Student: The target is a DUF4160 domain-containing protein from Gammaproteobacteria.

Target sequence: MPSISMFYGLIVYMYFRDNRQHKLPHIHVRYQDEEVVVSISDGDVLEGRIPPAKMKLLQAWIELHKEELVADWALAATGEQPYKIEPLR

Starting nanobody, numbered sequentially along the chain: QVQLVESGGGMVQPGGSLRLSCAASGFTISDYWMSWVRRAPGKGPEWVSTIRDSSDRANYADSVKGRFTISRDNAKNTLYLQMNSLKPEDTALYYCAALSDDSPDVHWGQGTQVTVSS

Predicted structure:
Amino acid sequence: MPSISMFYGLIVYMYFRDNRQHKLPHIHVRYQDEEVVVSISDGDVLEGRIPPAKMKLLQAWIELHKEELVADWALAATGEQPYKIEPLR
Amino acid sequence: QVQLVESGGGMVQPGGSLRLSCAASGFTISDYWMSWVRRAPGKGPEWVSTIRDSSDRANYADSVKGRFTISRDNAKNTLYLQMNSLKPEDTALYYCAALSDDSPDVHWGQGTQVTVSS
């Protein structure tokens, strides 16, 4: 439930087992009333969308913190709460 | 059968050093992102370091940068964590994990205890 990061109006969440059955390591990102689900491996969109300028910021953040995101995914797989990741600056 | 076994923990004085090992069997560590995660007494898990699957590219939590070094020996199928300049706040149970960014597979070890105390 708690977010793992927030920056430039983006709120990032991680759910290991969600109802949408995305099996690959992924994050959910909300911007205003929109939501996108993206893969951790390359930032590809799995579902939904957000404005292109915000998508660019998100993809940069993913690349900068990929090691942390993969570790958070492993924690989520065990039922542990993922730890917070530094916002994009 | 897939297994990760950590070793090398122990008691050490502040400023000391330890080298942790994580031996893998049943899979090849070079195919995975390998990580160290620690859990201090009464606290949740904290990421320490990750080394990528195909290179010696590594990243570290700010709290350990410059003091800890992650490495691997693919011939021995073993991951290492060299810990220098240890502090009391490094006291924790240290786990290794094999992770993927394109598969749901995750493998965890049982952990090895590190205690930093006078």

All structures here are computed, so every effect on binding is a prediction rather than a measurement.

What happens with the binder replacements Trp33Phe/Thr50Lys/Ser103Val/Pro104Tyr?

Tutor: This mutant scores far below the parent sequence. Binder Trp33 originally lies against target Lys66, Glu67 and Val70, and Thr50 meets that same glutamate, while Ser103 and Pro104 only graze the surface. The mutant cannot be placed reliably, so its contacts are unknown and no single replacement can be blamed.

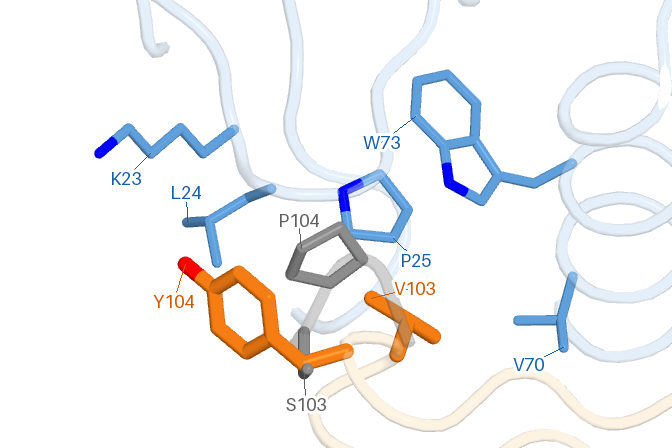
Pro104Tyr and Ser103Val near target Lys23, Leu24, Pro25 and Trp73, with old side chains gray, new ones orange and target residues blue. Throughout, dashed lines are the polar contacts of just the one model drawn; the text goes by what most predictions agree on, which may be fewer bonds.

Student: What about Ser100Asp alone?

Tutor: It brings a large predicted loss. Ser100, in the binder's CDR3 loop, only brushes target Pro25 and Val70, and the mutant has no dependable bound model. Such light contacts don't explain the result, though the loop may need a small residue here.

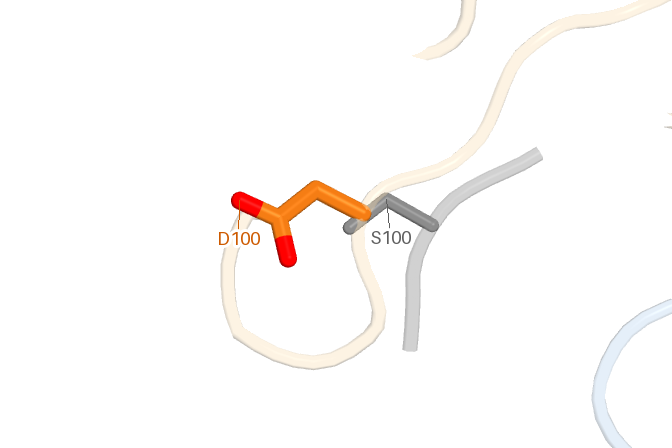
Ser100Asp in close-up, with no target residue near enough to be drawn.

Student: And Asp101Thr, next door?

Tutor: That is predicted to be harmless but no real help, so the parent sequence stays. Threonine rests against target Ser41 as aspartate does, and binder Trp108 gains a hydrogen bond to the backbone of target Ala74. The negative charge at 101 appears dispensable.

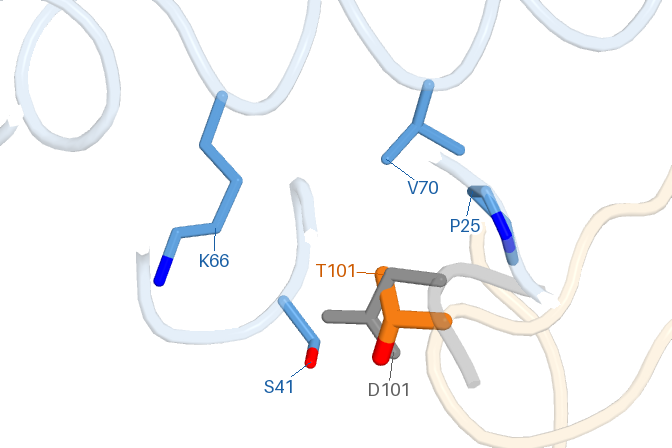
Asp101Thr with target Pro25, Ser41, Lys66 and Val70.

Student: How does Thr50Tyr/Asn59Lys/Leu99Met/Val106Trp fare?

Tutor: The modelled interaction gets much weaker. In the parent sequence, Thr50 and Asn59 touch target Glu67, Leu99 covers target Val70, Ala71 and Ala74, and Val106 meets target Ala74. Large rings at 50 and 106 might crowd this helix, but without a trustworthy mutant complex that is a guess.

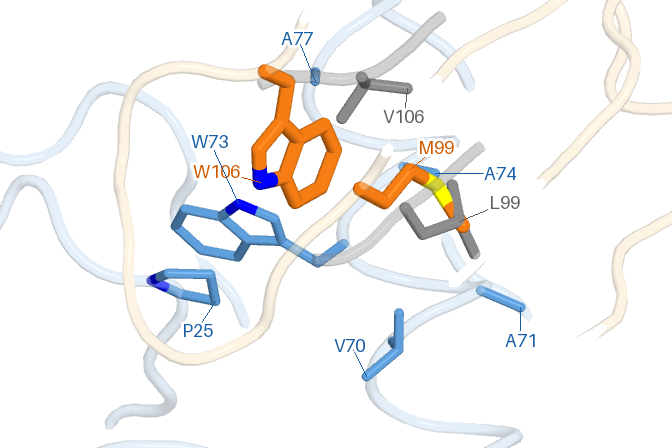
Leu99Met and Val106Trp beside target Val70, Ala71, Trp73, Ala74 and Ala77.

Student: What comes of Trp33Glu/Arg52Lys/Asp101Ile/Ser103Ile?

Tutor: It is predicted to weaken binding greatly, and its position on the target is uncertain. It alters binder Arg52, which forms a salt bridge with target Glu67, and swaps the broad Trp33 ring for an acid near that glutamate. Lost packing and charge repulsion are plausible causes, though neither is isolated.

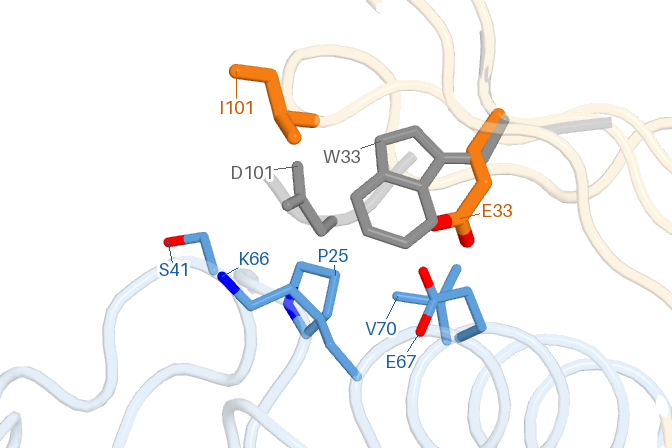
Trp33Glu and Asp101Ile laid onto the parent sequence's pose, with target Ser41, Lys66, Glu67 and Val70.

Student: What does Ser100Ile do?

Tutor: It scores far below the parent sequence. Serine's faint contacts with target Pro25 and Val70 give way to an unresolved binding arrangement. Since an acidic and a hydrophobic replacement both fare badly, I suspect that size or loop shape matters here.

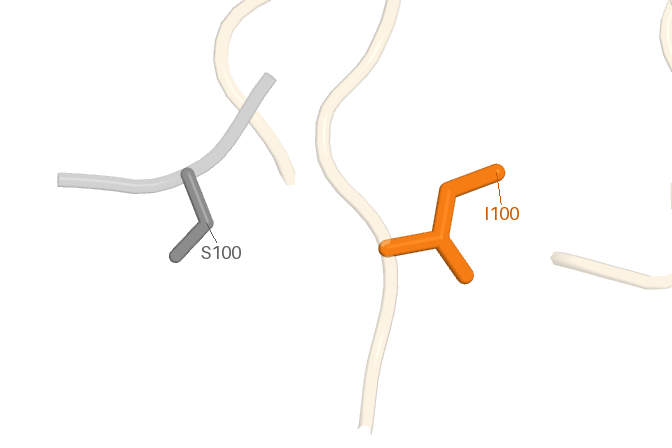
Ser100Ile laid onto the parent sequence's pose, with no target residue close enough to show.

Student: And Leu99Lys?

Tutor: A large predicted loss follows, with no convincing placement of the binder. Leucine sits on a nonpolar patch formed by target Val70, Ala71 and Ala74. Lysine would probably have to shed water there without an opposite charge to compensate.

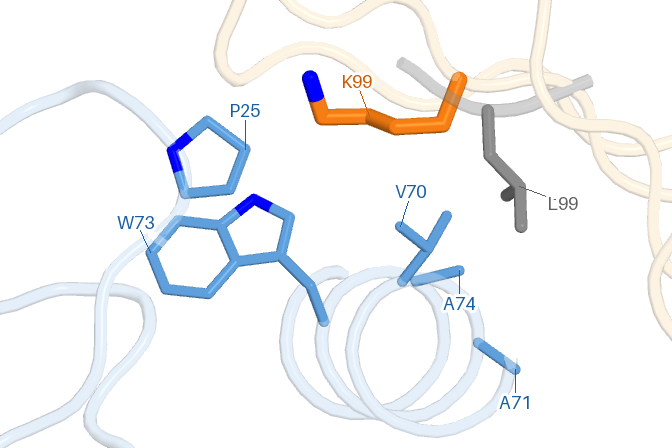
Leu99Lys with target Pro25, Val70, Ala71, Trp73 and Ala74.

Student: How about Asp101Leu?

Tutor: The modelled interaction gets stronger, and this mutant becomes the parent sequence. Leucine keeps the contact with target Ser41 and reaches Pro25, whose nonpolar ring likely suits it. Elsewhere, binder Thr50 gains a hydrogen bond to the backbone of target Glu67, Pro104 settles against target Lys23, and Leu99 trades target Ala71 for Trp73.

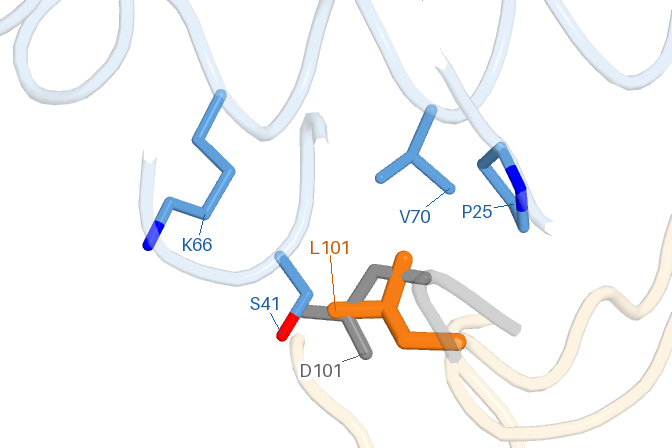
Asp101Leu with target Pro25, Ser41, Lys66 and Val70.

Student: What is the result of Arg52Glu/Asn59Asp/Leu99Asn/Ser100Tyr?

Tutor: The set is predicted to be very harmful, and no reliable complex emerges. It puts acids at two binder positions that meet target Glu67, makes 99 polar where leucine touches target Val70, Trp73 and Ala74, and enlarges 100. Any of these could contribute.

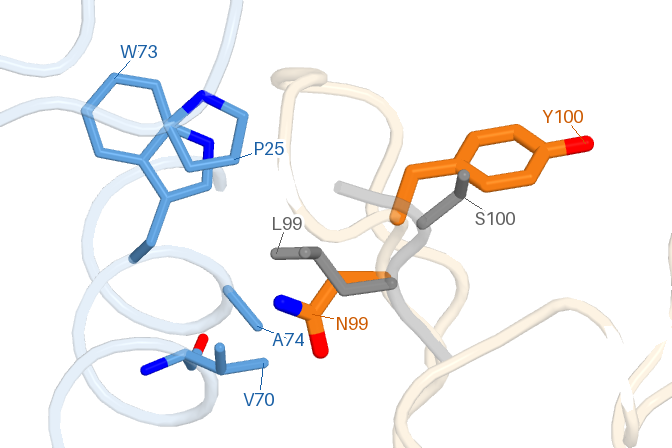
Leu99Asn and Ser100Tyr laid onto the parent sequence's pose, with target Pro25, Val70, Trp73 and Ala74.

Student: And Leu101Phe/Asp102Gly/Pro104Ala?

Tutor: That gives a predicted gain, and all three replacements carry forward. Binder Phe101 retains target Pro25 and Ser41 and adds Ile40 and Val70. Position 102 still just skims target Leu24, position 104 shifts from target Lys23 to Leu24, and binder Leu99 loses target Ala74. The ring's wider hydrophobic reach is an appealing explanation, but this mutant doesn't separate it from the other changes.

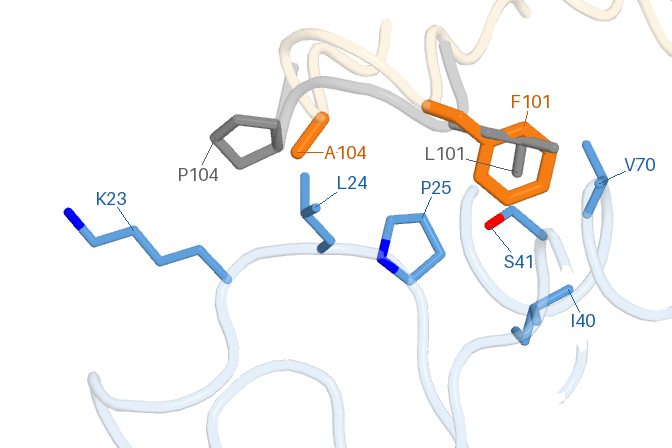
Leu101Phe and Pro104Ala with target Lys23, Leu24, Pro25, Ile40, Ser41 and Val70.

Student: Where does Arg52Lys/Leu99Trp/Ala104Trp land?

Tutor: It scores far below the new parent sequence. There, Arg52 pairs with target Glu63 and Glu67, Leu99 fits against target Pro25, Val70 and Trp73, and Ala104 touches target Leu24. The tryptophans may be too bulky, but the mutant's model is too uncertain to tell.

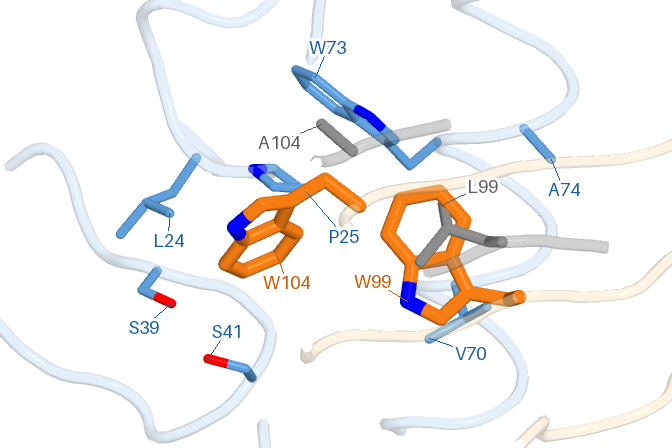
Leu99Trp and Ala104Trp near target Leu24, Pro25, Val70, Trp73 and Ala74.

Student: What about Trp33Met/Arg52Gln/Phe101Tyr/Ala104Gly?

Tutor: The modelled interaction gets far weaker. Binder Met33 keeps target Val70 but loses Lys66 and Glu67. Gln52 offers a hydrogen bond to target Glu67 in place of the salt bridges, Tyr101 loses target Pro25, and Gly104 hardly reaches target Leu24. Contact thins at every changed site, so the cost may be cumulative.

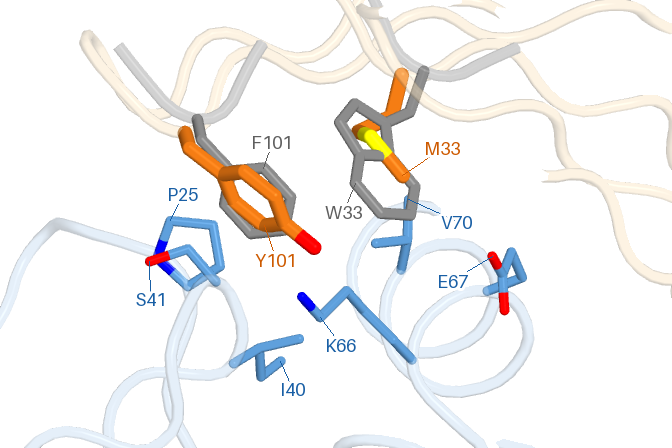
Phe101Tyr and Trp33Met with target Pro25, Ile40, Ser41, Lys66, Glu67 and Val70.

Student: How does Arg52Ser/Leu99Val/Phe101Gln/Ala104Pro compare?

Tutor: It scores about level with the parent sequence, which is retained. Binder Ser52 has no lasting contact, Gln101 and Pro104 touch only lightly, and Val99 keeps target Val70 while exchanging Pro25 and Trp73 for Ala74. Meanwhile, binder Arg57 gains a hydrogen bond to the backbone of target Glu63. Gains and losses may be cancelling.

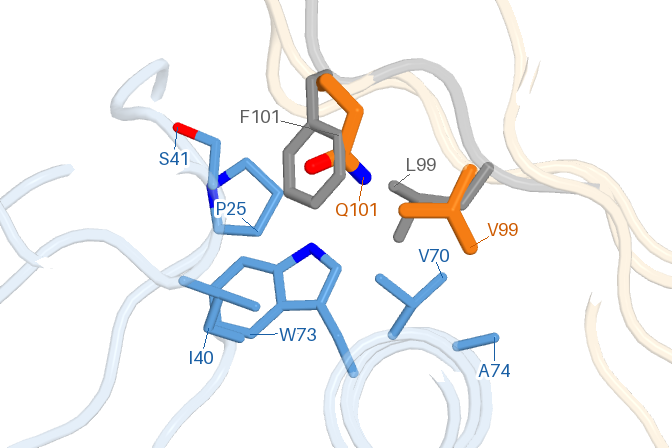
Phe101Gln and Leu99Val with target Pro25, Ile40, Ser41, Val70, Trp73 and Ala74.

Student: And Arg52Asn/Leu99Val/Gly102Arg/Ala104Pro?

Tutor: This mutant is predicted to strengthen binding and takes over as the parent sequence. Binder Val99 nestles against target Val70, Trp73 and Ala74, Pro104 returns to target Lys23, and Arg102 merely grazes target Leu24. Asn52 gives up the salt bridges, but binder Arg57 hydrogen-bonds to the backbone of target Glu63, despite nearing the positive Lys66. Binder Val106 also picks up target Phe16. Keeping Phe101 may be what separates this from the previous mutant, although 52 and 102 differ too.

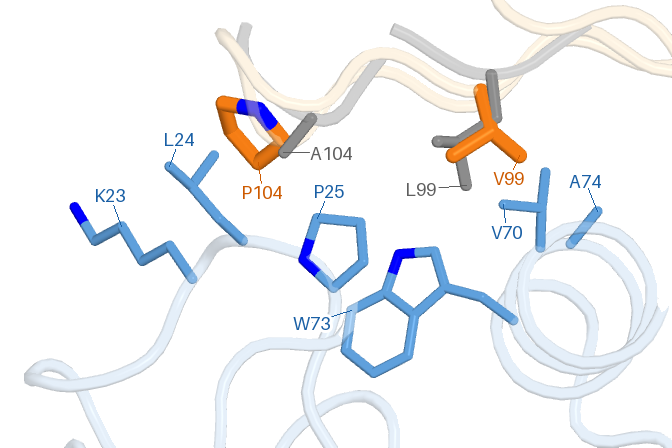
Leu99Val and Ala104Pro with target Lys23, Leu24, Pro25, Val70, Trp73 and Ala74.

Student: What happens with Asn52Arg/Val99Leu/Phe101Ile?

Tutor: The predicted loss is large. Binder Arg52 regains its salt bridges to target Glu63 and Glu67, and Leu99 meets the same residues as valine. However, Ile101 keeps only target Ser41, losing Pro25, Ile40 and Val70, and binder Val106 leaves target Phe16. I infer that the restored charge pairs cannot make up for the missing hydrophobic contact.

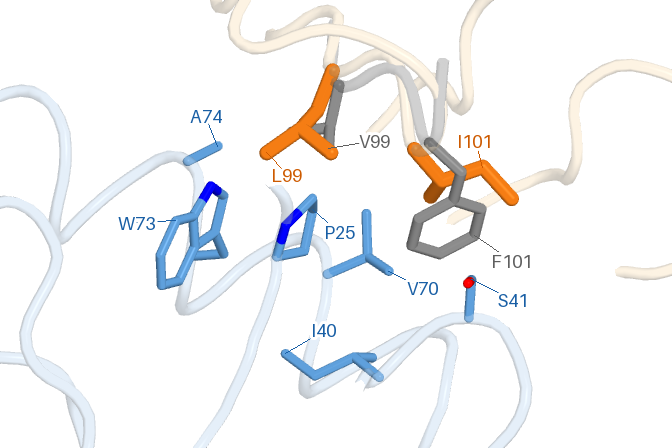
Val99Leu and Phe101Ile with target Pro25, Ile40, Ser41, Val70, Trp73 and Ala74.

Student: What does Thr50His do?

Tutor: It is predicted to be very harmful. Binder Thr50 sits against target Glu67 and hydrogen-bonds to its backbone, whereas histidine yields no credible bound arrangement. Its ring is probably too large for that close fit, which would agree with the mutants carrying lysine or tyrosine here.

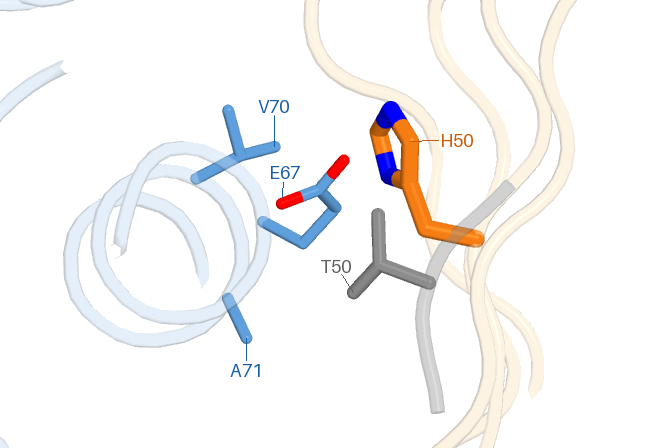
Thr50His with target Glu67, Val70 and Ala71.

Student: Which design comes out best overall?

Tutor: The one carrying Arg52Asn/Leu99Val/Asp101Phe/Asp102Arg relative to the start. It scores far above the starting nanobody, and its interface is modelled with confidence.

Final sequence: QVQLVESGGGMVQPGGSLRLSCAASGFTISDYWMSWVRRAPGKGPEWVSTINDSSDRANYADSVKGRFTISRDNAKNTLYLQMNSLKPEDTALYYCAAVSFRSPDVHWGQGTQVTVSS

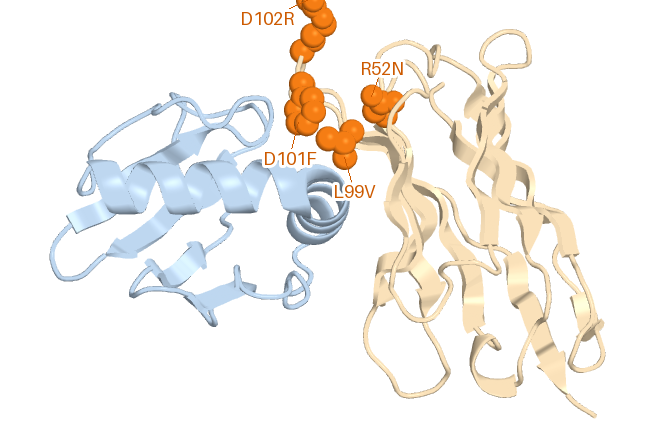
The whole final complex, with the target pale blue, the binder pale orange and side chains that differ from the start as orange spheres.

Student: So what does this target want from a binder?

Tutor: The predictions favor hydrophobic coverage of the target helix around Val70 and its neighbouring loops. That means a compact nonpolar residue such as valine or leucine at binder position 99, and phenylalanine at 101 to span target Pro25, Ile40, Ser41 and Val70. Around the target's acidic Glu63 and Glu67, they favor the binder's broad Trp33 ring, a small hydrogen-bonding Thr50 and an arginine, with Arg57 supplying the final salt bridges. Several of these preferences rest on combined replacements.

The binder's framework also takes part, though these positions are never varied: Arg39 pairs with target Glu80, Pro45 meets target Leu75, Trp47 reaches target Ala71 and Tyr83, and Trp108 covers target Ala74, Leu75 and Thr78.

The clearest things to avoid are lysine at 99, histidine at 50, and aspartate or isoleucine in place of the small Ser100. More tentatively, the predictions disfavor acids facing target Glu67, the loss of Trp33, and tryptophan at 99, 104 or 106.